Target, a DUF503 domain-containing protein from Calditrichota (possibly a single domain of it): MIVGILELELYLSGSDSLKYKRMILRSLRDRLRKKLNVSVAETALQEKWQRARLGIAVVSNRRAHADEVLQKAFALVDSVNEAEIIDHGFEYK

Starting binder, a nanobody of 126 residues: QVQLQESGGGLVAAGGSLRLSCAASGNLSSLFTVGWYRQAPGKERELVASISSSGRTNYADSVKGRFTISRDNAKNTVYLAMASLKPEDTAVYYCAATRQPLSYLQIFRPSAYQYWGQGTQVTVSS

Predicted complex (target, then binder):
Amino acid sequence: MIVGILELELYLSGSDSLKYKRMILRSLRDRLRKKLNVSVAETALQEKWQRARLGIAVVSNRRAHADEVLQKAFALVDSVNEAEIIDHGFEYK
Amino acid sequence: QVQLQESGGGLVAAGGSLRLSCAASGNLSSLFTVGWYRQAPGKERELVASISSSGRTNYADSVKGRFTISRDNAKNTVYLAMASLKPEDTAVYYCAATRQPLSYLQIFRPSAYQYWGQGTQVTVSS
């Protein structure tokens, strides 16, 4: 069993409130779950208006499949104009 | 393996325009990030512009508003449209690419890119 983990740090330049930030993150989370077989949570920076840290995880039998899913997750978040990925990390357990 | 070949360099008067092309020998859609770097004599290579597989672009401050990067996956080509050229833009321009996703902090590091072209000279006369 392989657990793939993608951690993202996001900058939300247009965010002027926690309410707005949470709306953007909810939209990202819903899209990630719908399009991909992943678990998603905000893992840090919950009090920041313009910053967020997301954890994305997938369970698979194959390292290559987990990596493919997490690459697609990165691309999906990268496509969202309201957020910029300023840092990231991949981990496999 | 991917090979990158730049073209479109040359001599141009200040205020002029050029369009650089970077042709990829493999499937461009498999490359997450493509960037244009430049190196002037005696200086380090610096990022000019980058474009991700999703179409997200980044530009160096010195070229913002004057240069435009674009990618055409059907033609396996990435373009750099350069306008309002200045003598300071004189350099060898390199196309670089990687299959790895790059966050904002990584796009500025030449070591993050797996593939490099041979370079094309751009000279801007005053």

The site comprised a helical stretch of the target from Asp67 to Ser79, a loop from Val80 to Ala83, and a strand from Glu84 to Phe90. All structures and binding effects described here were computed, and none was measured. Numbering runs sequentially along each chain and follows no antibody scheme. Changed residues always belong to the binder, and their contact partners to the target. The starting nanobody, which had no reliable predicted placement, served as the initial working design.

The first design had glycine in place of Ser52 in CDR2, and tyrosine in place of both Leu102 and Ser103 in CDR3. None had defined contacts. The modelled interaction got weaker. The binder remained unplaced, leaving no structural explanation, and the changes were dropped.

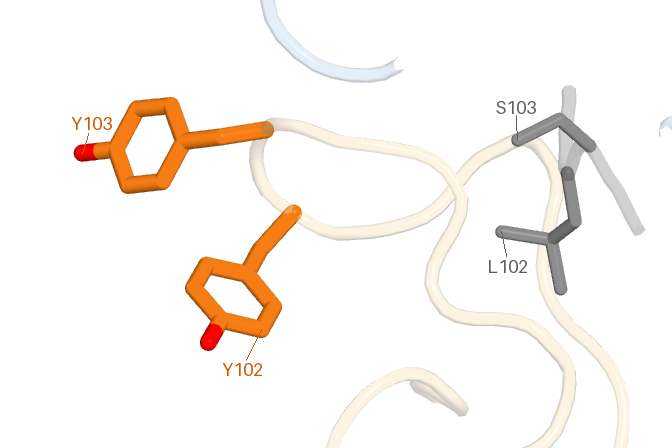
Tyrosines at 102 and 103, with the old binder overlaid on the new pose and no target residue near enough to draw; close-ups show old side chains gray, new ones orange and target residues blue. In every panel, a dashed line is a polar contact in that particular model; only those that persist from model to model count as bonds in the text.

The next design carried isoleucine in place of Phe32 in CDR1, isoleucine in place of Pro101 and asparagine in place of Gln106, again with no established contacts. This weakened the modelled interaction. No dependable pose emerged to show why, and the starting sequence was retained.

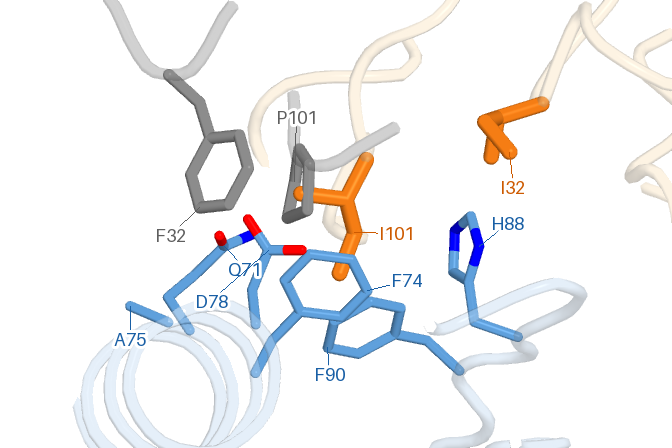
Isoleucines at 32 and 101, with target Gln71, Phe74, Ala75 and Asp78.

Isoleucine in place of Ser53, arginine in place of Gln100 and methionine in place of Pro101 followed, all at positions without known partners. The modelled interaction became much stronger, and this became the working design. Arg100 formed a salt bridge with Asp67 and lay against Gln71 and Phe90. Met101 made a backbone hydrogen bond to Gln71 and rested on Phe74, Ala75 and Asp78, while Ile53 only grazed Ala75. A charge pair beside a flexible nonpolar side chain probably anchored CDR3 on the helix, although the individual contributions were not separated.

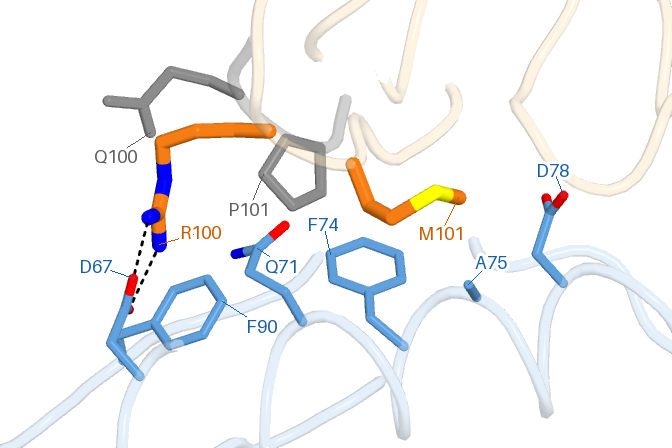
Arg100 and Met101, with target Asp67, Gln71, Phe74, Ala75, Asp78 and Phe90.

Isoleucine was then put in place of Ser52, which hydrogen-bonded to Asp78. A much weaker modelled interaction resulted, with no reliable pose. Isoleucine has no hydroxyl to offer the carboxylate and may also have crowded it. Serine stayed.

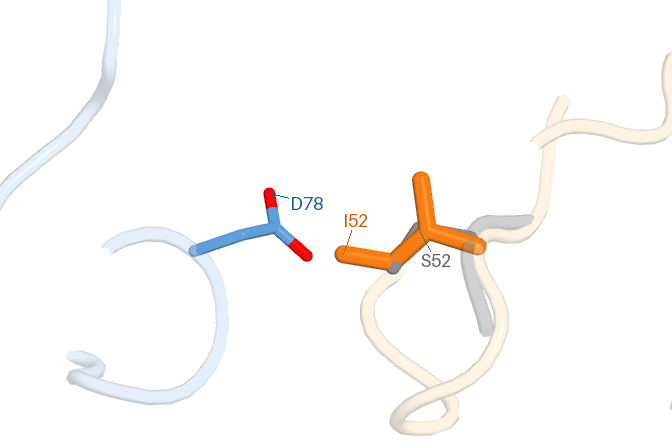
Isoleucine at 52, overlaid on the earlier pose, with target Asp78.

Another design had phenylalanine in place of Ser103, which nestled against Ile85, Asp87 and His88 and hydrogen-bonded to the histidine. The modelled interaction weakened sharply. The binder could no longer be placed with confidence, perhaps because the ring was too large to sit so near the strand, and the change was discarded.

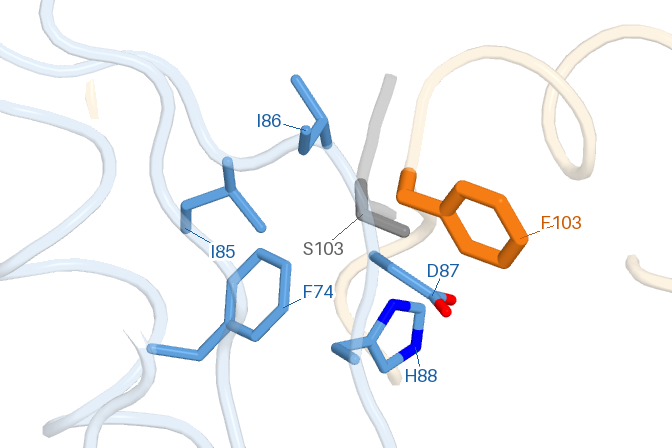
Phenylalanine at 103, with target Phe74 and Ile85 to His88.

Isoleucine in place of Phe32, isoleucine in place of Tyr104 and lysine in place of Leu105 were tried together. Phe32 had touched Gln71. Tyr104 had made backbone-to-backbone hydrogen bonds with Ile85 and Ile86, and Leu105 with Ile86; both lay against Ile86, and the leucine also met Asp87. The modelled interaction was far weaker and the pose became uncertain. No single change could be blamed, and the set was dropped.

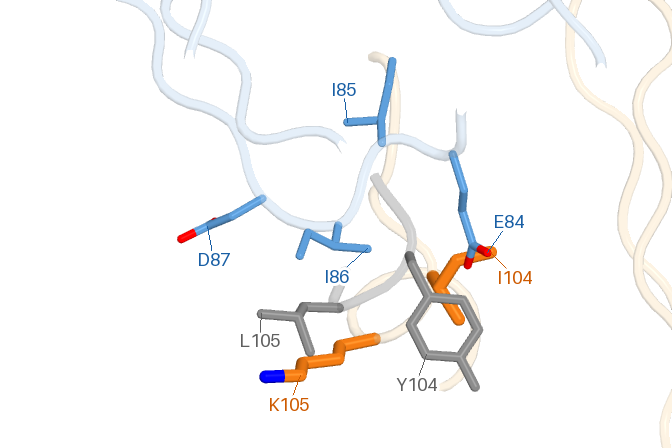
Ile104 and Lys105, with target Glu84 to Asp87.

Isoleucine in place of Tyr104, the residue paired with Ile85 and Ile86, was next tested alone. The modelled interaction got stronger, and the change entered the working design. Ile104 contacted Glu84, Ile85 and Ile86 and kept the backbone bond to Ile85. Beta-branched residues favor extended conformations, which plausibly suited pairing along a strand. The preceding loss therefore probably involved position 32 or 105.

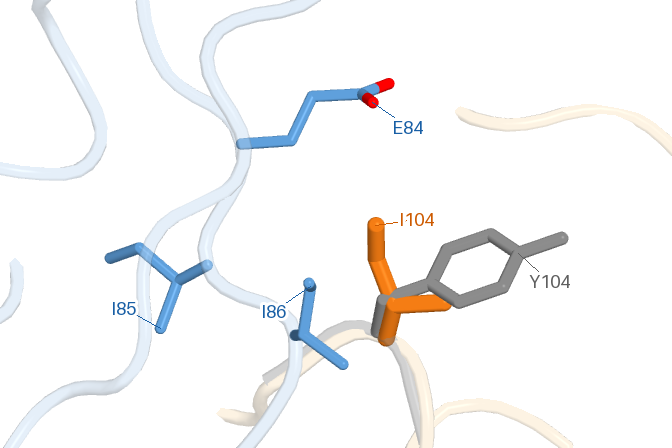
Isoleucine at 104, with target Glu84, Ile85 and Ile86.

The following design had serine in place of Phe32, lysine in place of Arg100 and alanine in place of Leu105. Phe32 now covered Gln71 and Ala75, Arg100 paired with Asp67, and Leu105 lay along Ile86 and Asp87. These changes greatly weakened the modelled interaction and were not kept. The pose was unresolved; lysine preserved the charge, but all three side chains were smaller and may have left too little contact surface.

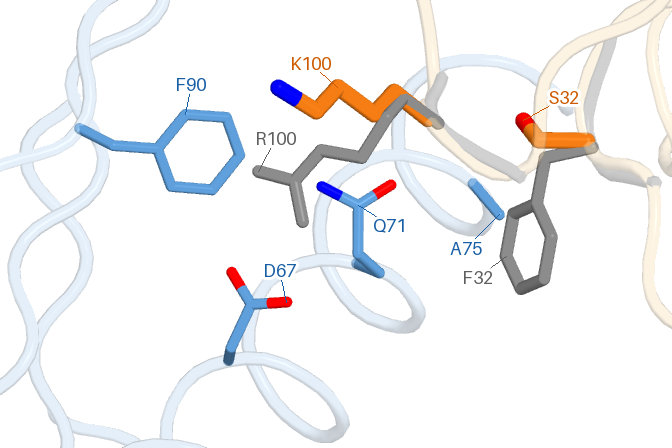
Ser32 and Lys100, overlaid on the earlier pose, with target Asp67, Gln71, Ala75 and Phe90.

Threonine in place of Ser52 and serine in place of Arg56 were combined with tyrosine in place of Arg100. Ser52 had bonded to Asp78. Arg56 had formed a salt bridge with that aspartate and hydrogen bonds to the backbone of Asp78, Val80 and Ala83, while Arg100 engaged Asp67. The modelled interaction fell off steeply, and no credible pose remained. Losing both arginines from an acidic surface was a likely cause, and the working design stood.

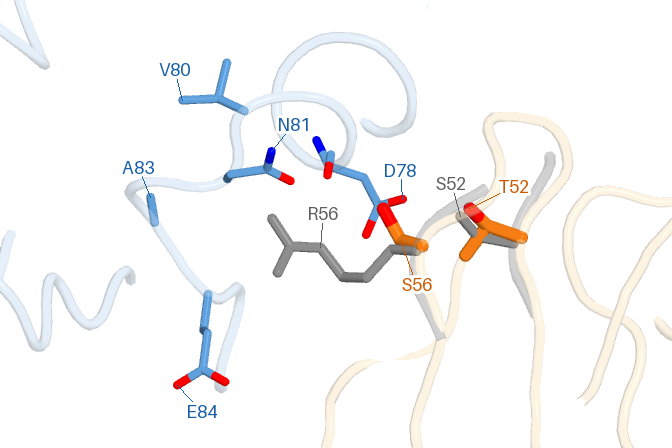
Thr52 and Ser56, overlaid on the earlier pose, with target Asp78, Val80, Asn81, Ala83 and Glu84.

A further design had threonine in place of Ser52, glycine in place of Arg100 and tyrosine in place of Ser103, altering partners of Asp78, Asp67 and His88, respectively. It was set aside with a far weaker modelled interaction and no trustworthy placement. Either the missing charge or the bulky ring beside the strand could have been responsible.

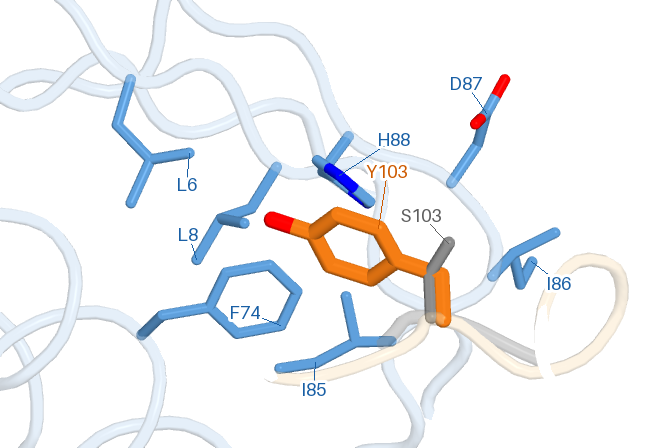
Tyrosine at 103, overlaid on the earlier pose, with target Leu6, Leu8, Phe74 and Ile85 to His88.

Histidine in place of Arg100 came next, with isoleucine in place of both Met101 and Leu105. The first two had held the helix from Asp67 to Asp78, and the leucine had met Ile86 and Asp87. The modelled interaction became much weaker, the pose was lost, and none was adopted. Histidine is short and mostly uncharged, and isoleucine is less pliable than methionine, so the fit to the helix may have suffered.

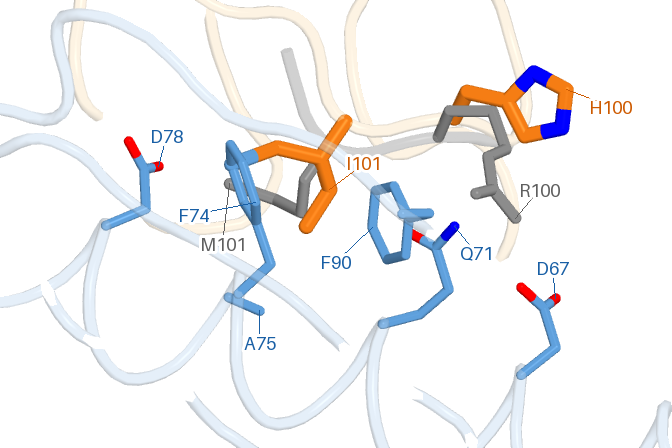
His100 and Ile101, with target Asp67, Gln71, Phe74, Ala75, Asp78 and Phe90.

Tyrosine in place of Phe32, lysine in place of Leu105 and threonine in place of Gln106 were then combined. The old residues had contacted Gln71 and Ala75, Ile86 and Asp87, and His88, respectively, the last through a hydrogen bond. The modelled interaction strengthened, and all three were carried forward. Tyr32 kept the same partners, and Thr106 still touched His88 without the bond. Lys105 retained the leucine's contacts and added a salt bridge with Asp87, a plausible but unisolated source of the gain. Its presence here alongside Ile104 suggested that Ile32 had undermined their earlier combination.

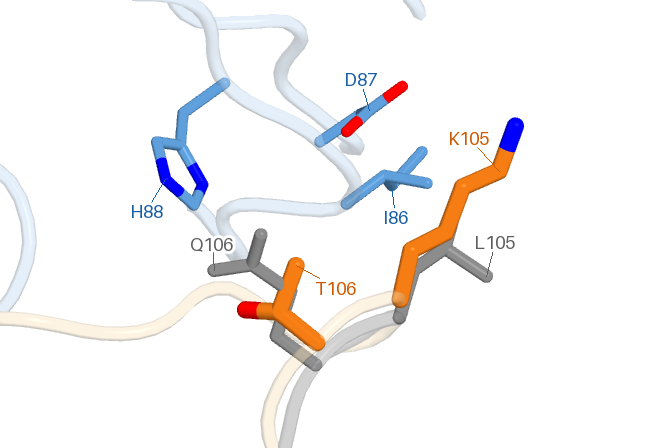
Lys105 and Thr106, with target Ile86, Asp87 and His88.

The next design had glutamine in place of Ile53, isoleucine in place of Arg100 and valine in place of Ser103. Ile53 had merely brushed Ala75, whereas the others bonded to Asp67 and His88. The modelled interaction was much weaker, without a settled pose, and the design was dropped. Giving up those polar bonds probably mattered more than the change at 53.

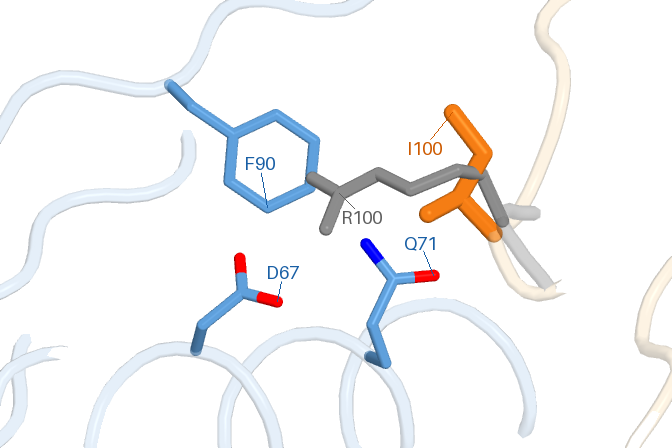
Isoleucine at 100, overlaid on the earlier pose, with target Asp67, Gln71 and Phe90.

Histidine in place of Ser54 accompanied serine in place of both Arg100 and Thr106. Ser54 had hydrogen-bonded to Asp78 and touched Ser79, Arg100 had paired with Asp67, and Thr106 had leaned on His88. A large weakening of the modelled interaction excluded this design too. The binder stayed docked, but His54 met only Ala75 and Ser79, Ser100 bonded to Gln71, and Ser106 scarcely reached His88. The lost bonds to the two aspartates offered the likeliest explanation.

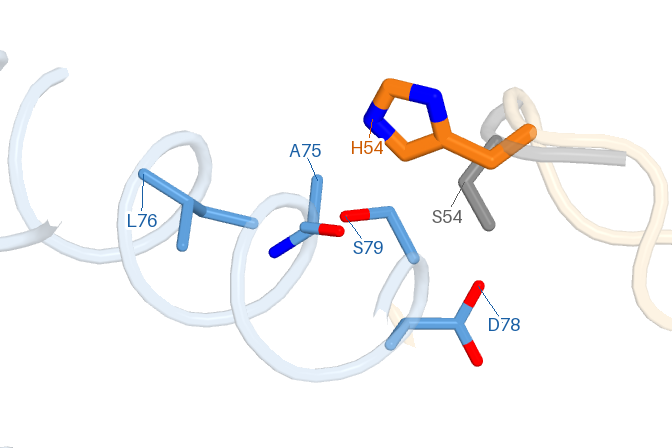
Histidine at 54, with target Ala75, Leu76, Asp78 and Ser79.

Phenylalanine in place of Arg100 was tested singly, at the position contacting Asp67, Gln71 and Phe90. The modelled interaction got weaker, so arginine remained. The ring touched only Gln71, suggesting that bulk could not replace the arginine's charge and reach.

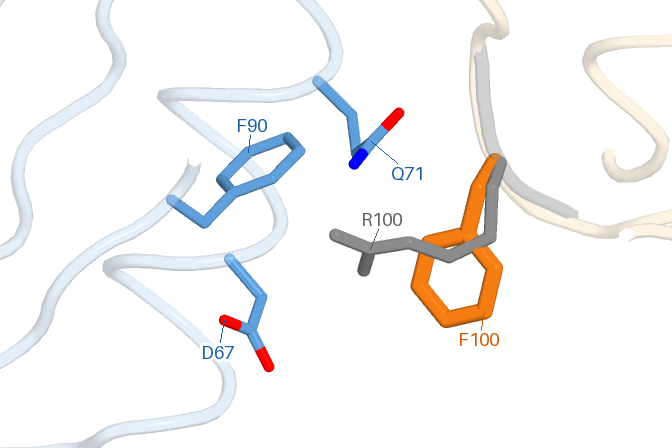
Phenylalanine at 100, with target Asp67, Gln71 and Phe90.

Another design had tyrosine in place of Leu102, threonine in place of Ser103 and asparagine in place of Thr106. Leu102 had lightly touched Phe74, and the other two had met His88. The modelled interaction weakened greatly, the placement became unreliable, and the changes were rejected. Even threonine's added methyl may have crowded position 103, though the accompanying changes left this uncertain.

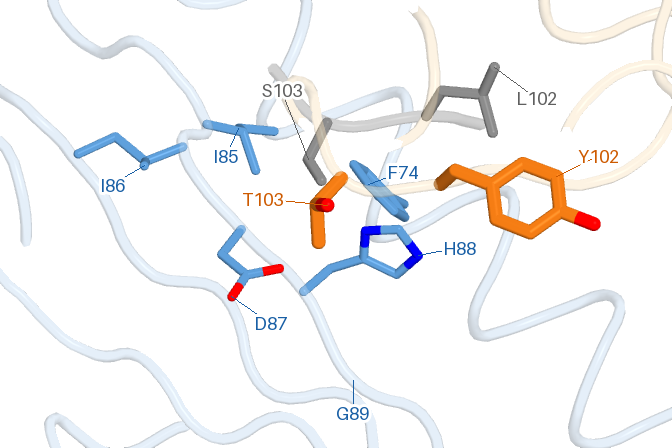
Tyr102 and Thr103, overlaid on the earlier pose, with target Phe74 and Ile85 to Gly89.

Tyrosine in place of Ser103, the neighbor of Ile85, Asp87 and His88, was also tried alone. The result was a far weaker modelled interaction with no dependable pose, and serine was kept. As with phenylalanine, lack of room was the probable reason, and a hydroxyl at the ring's tip did not compensate.

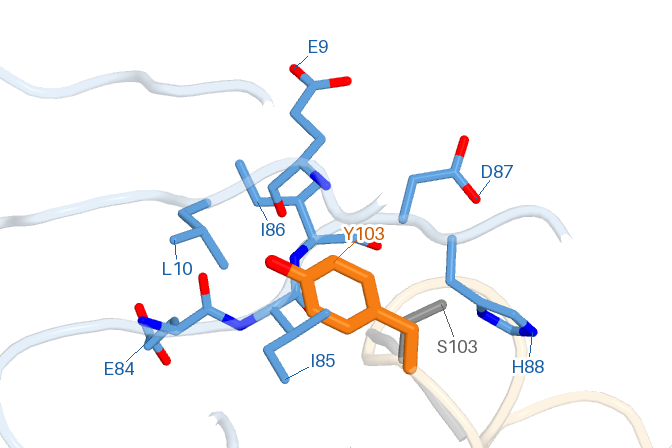
Tyrosine at 103, overlaid on the earlier pose, with target Glu9, Leu10 and Glu84 to His88.

The best design overall carried Tyr32, Ile53, Arg100, Met101, Ile104, Lys105 and Thr106, and had a confidently placed, much stronger modelled interaction than the start: QVQLQESGGGLVAAGGSLRLSCAASGNLSSLYTVGWYRQAPGKERELVASISISGRTNYADSVKGRFTISRDNAKNTVYLAMASLKPEDTAVYYCAATRRMLSIKTIFRPSAYQYWGQGTQVTVSS

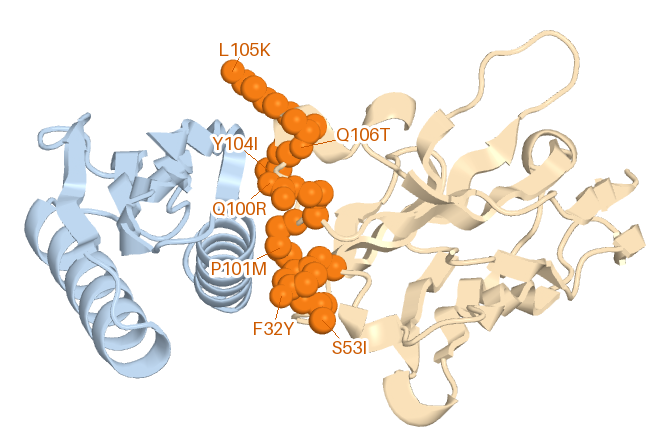
The final complex, with the target pale blue, the binder pale orange and side chains differing from the start as orange spheres.

The predictions favored a binder that met the target's aspartates with positive charges: Arg100 at Asp67, Arg56 at Asp78 and Lys105 at Asp87, although only Arg100 was tested alone. Small hydroxyl residues at binder positions 52 and 54 completed the bonding around Asp78. Against the helix, the preferred designs had a flexible nonpolar methionine at 101 and an aromatic ring at 32. Along the strand, they paired the backbone of 104 and 105 with target Ile85 and Ile86, with isoleucine preferred over tyrosine at 104, and set Ser103 and Thr106 against His88. The changes to avoid, by these predictions, were bulky residues at 52 or 103 and loss of the arginine at 100.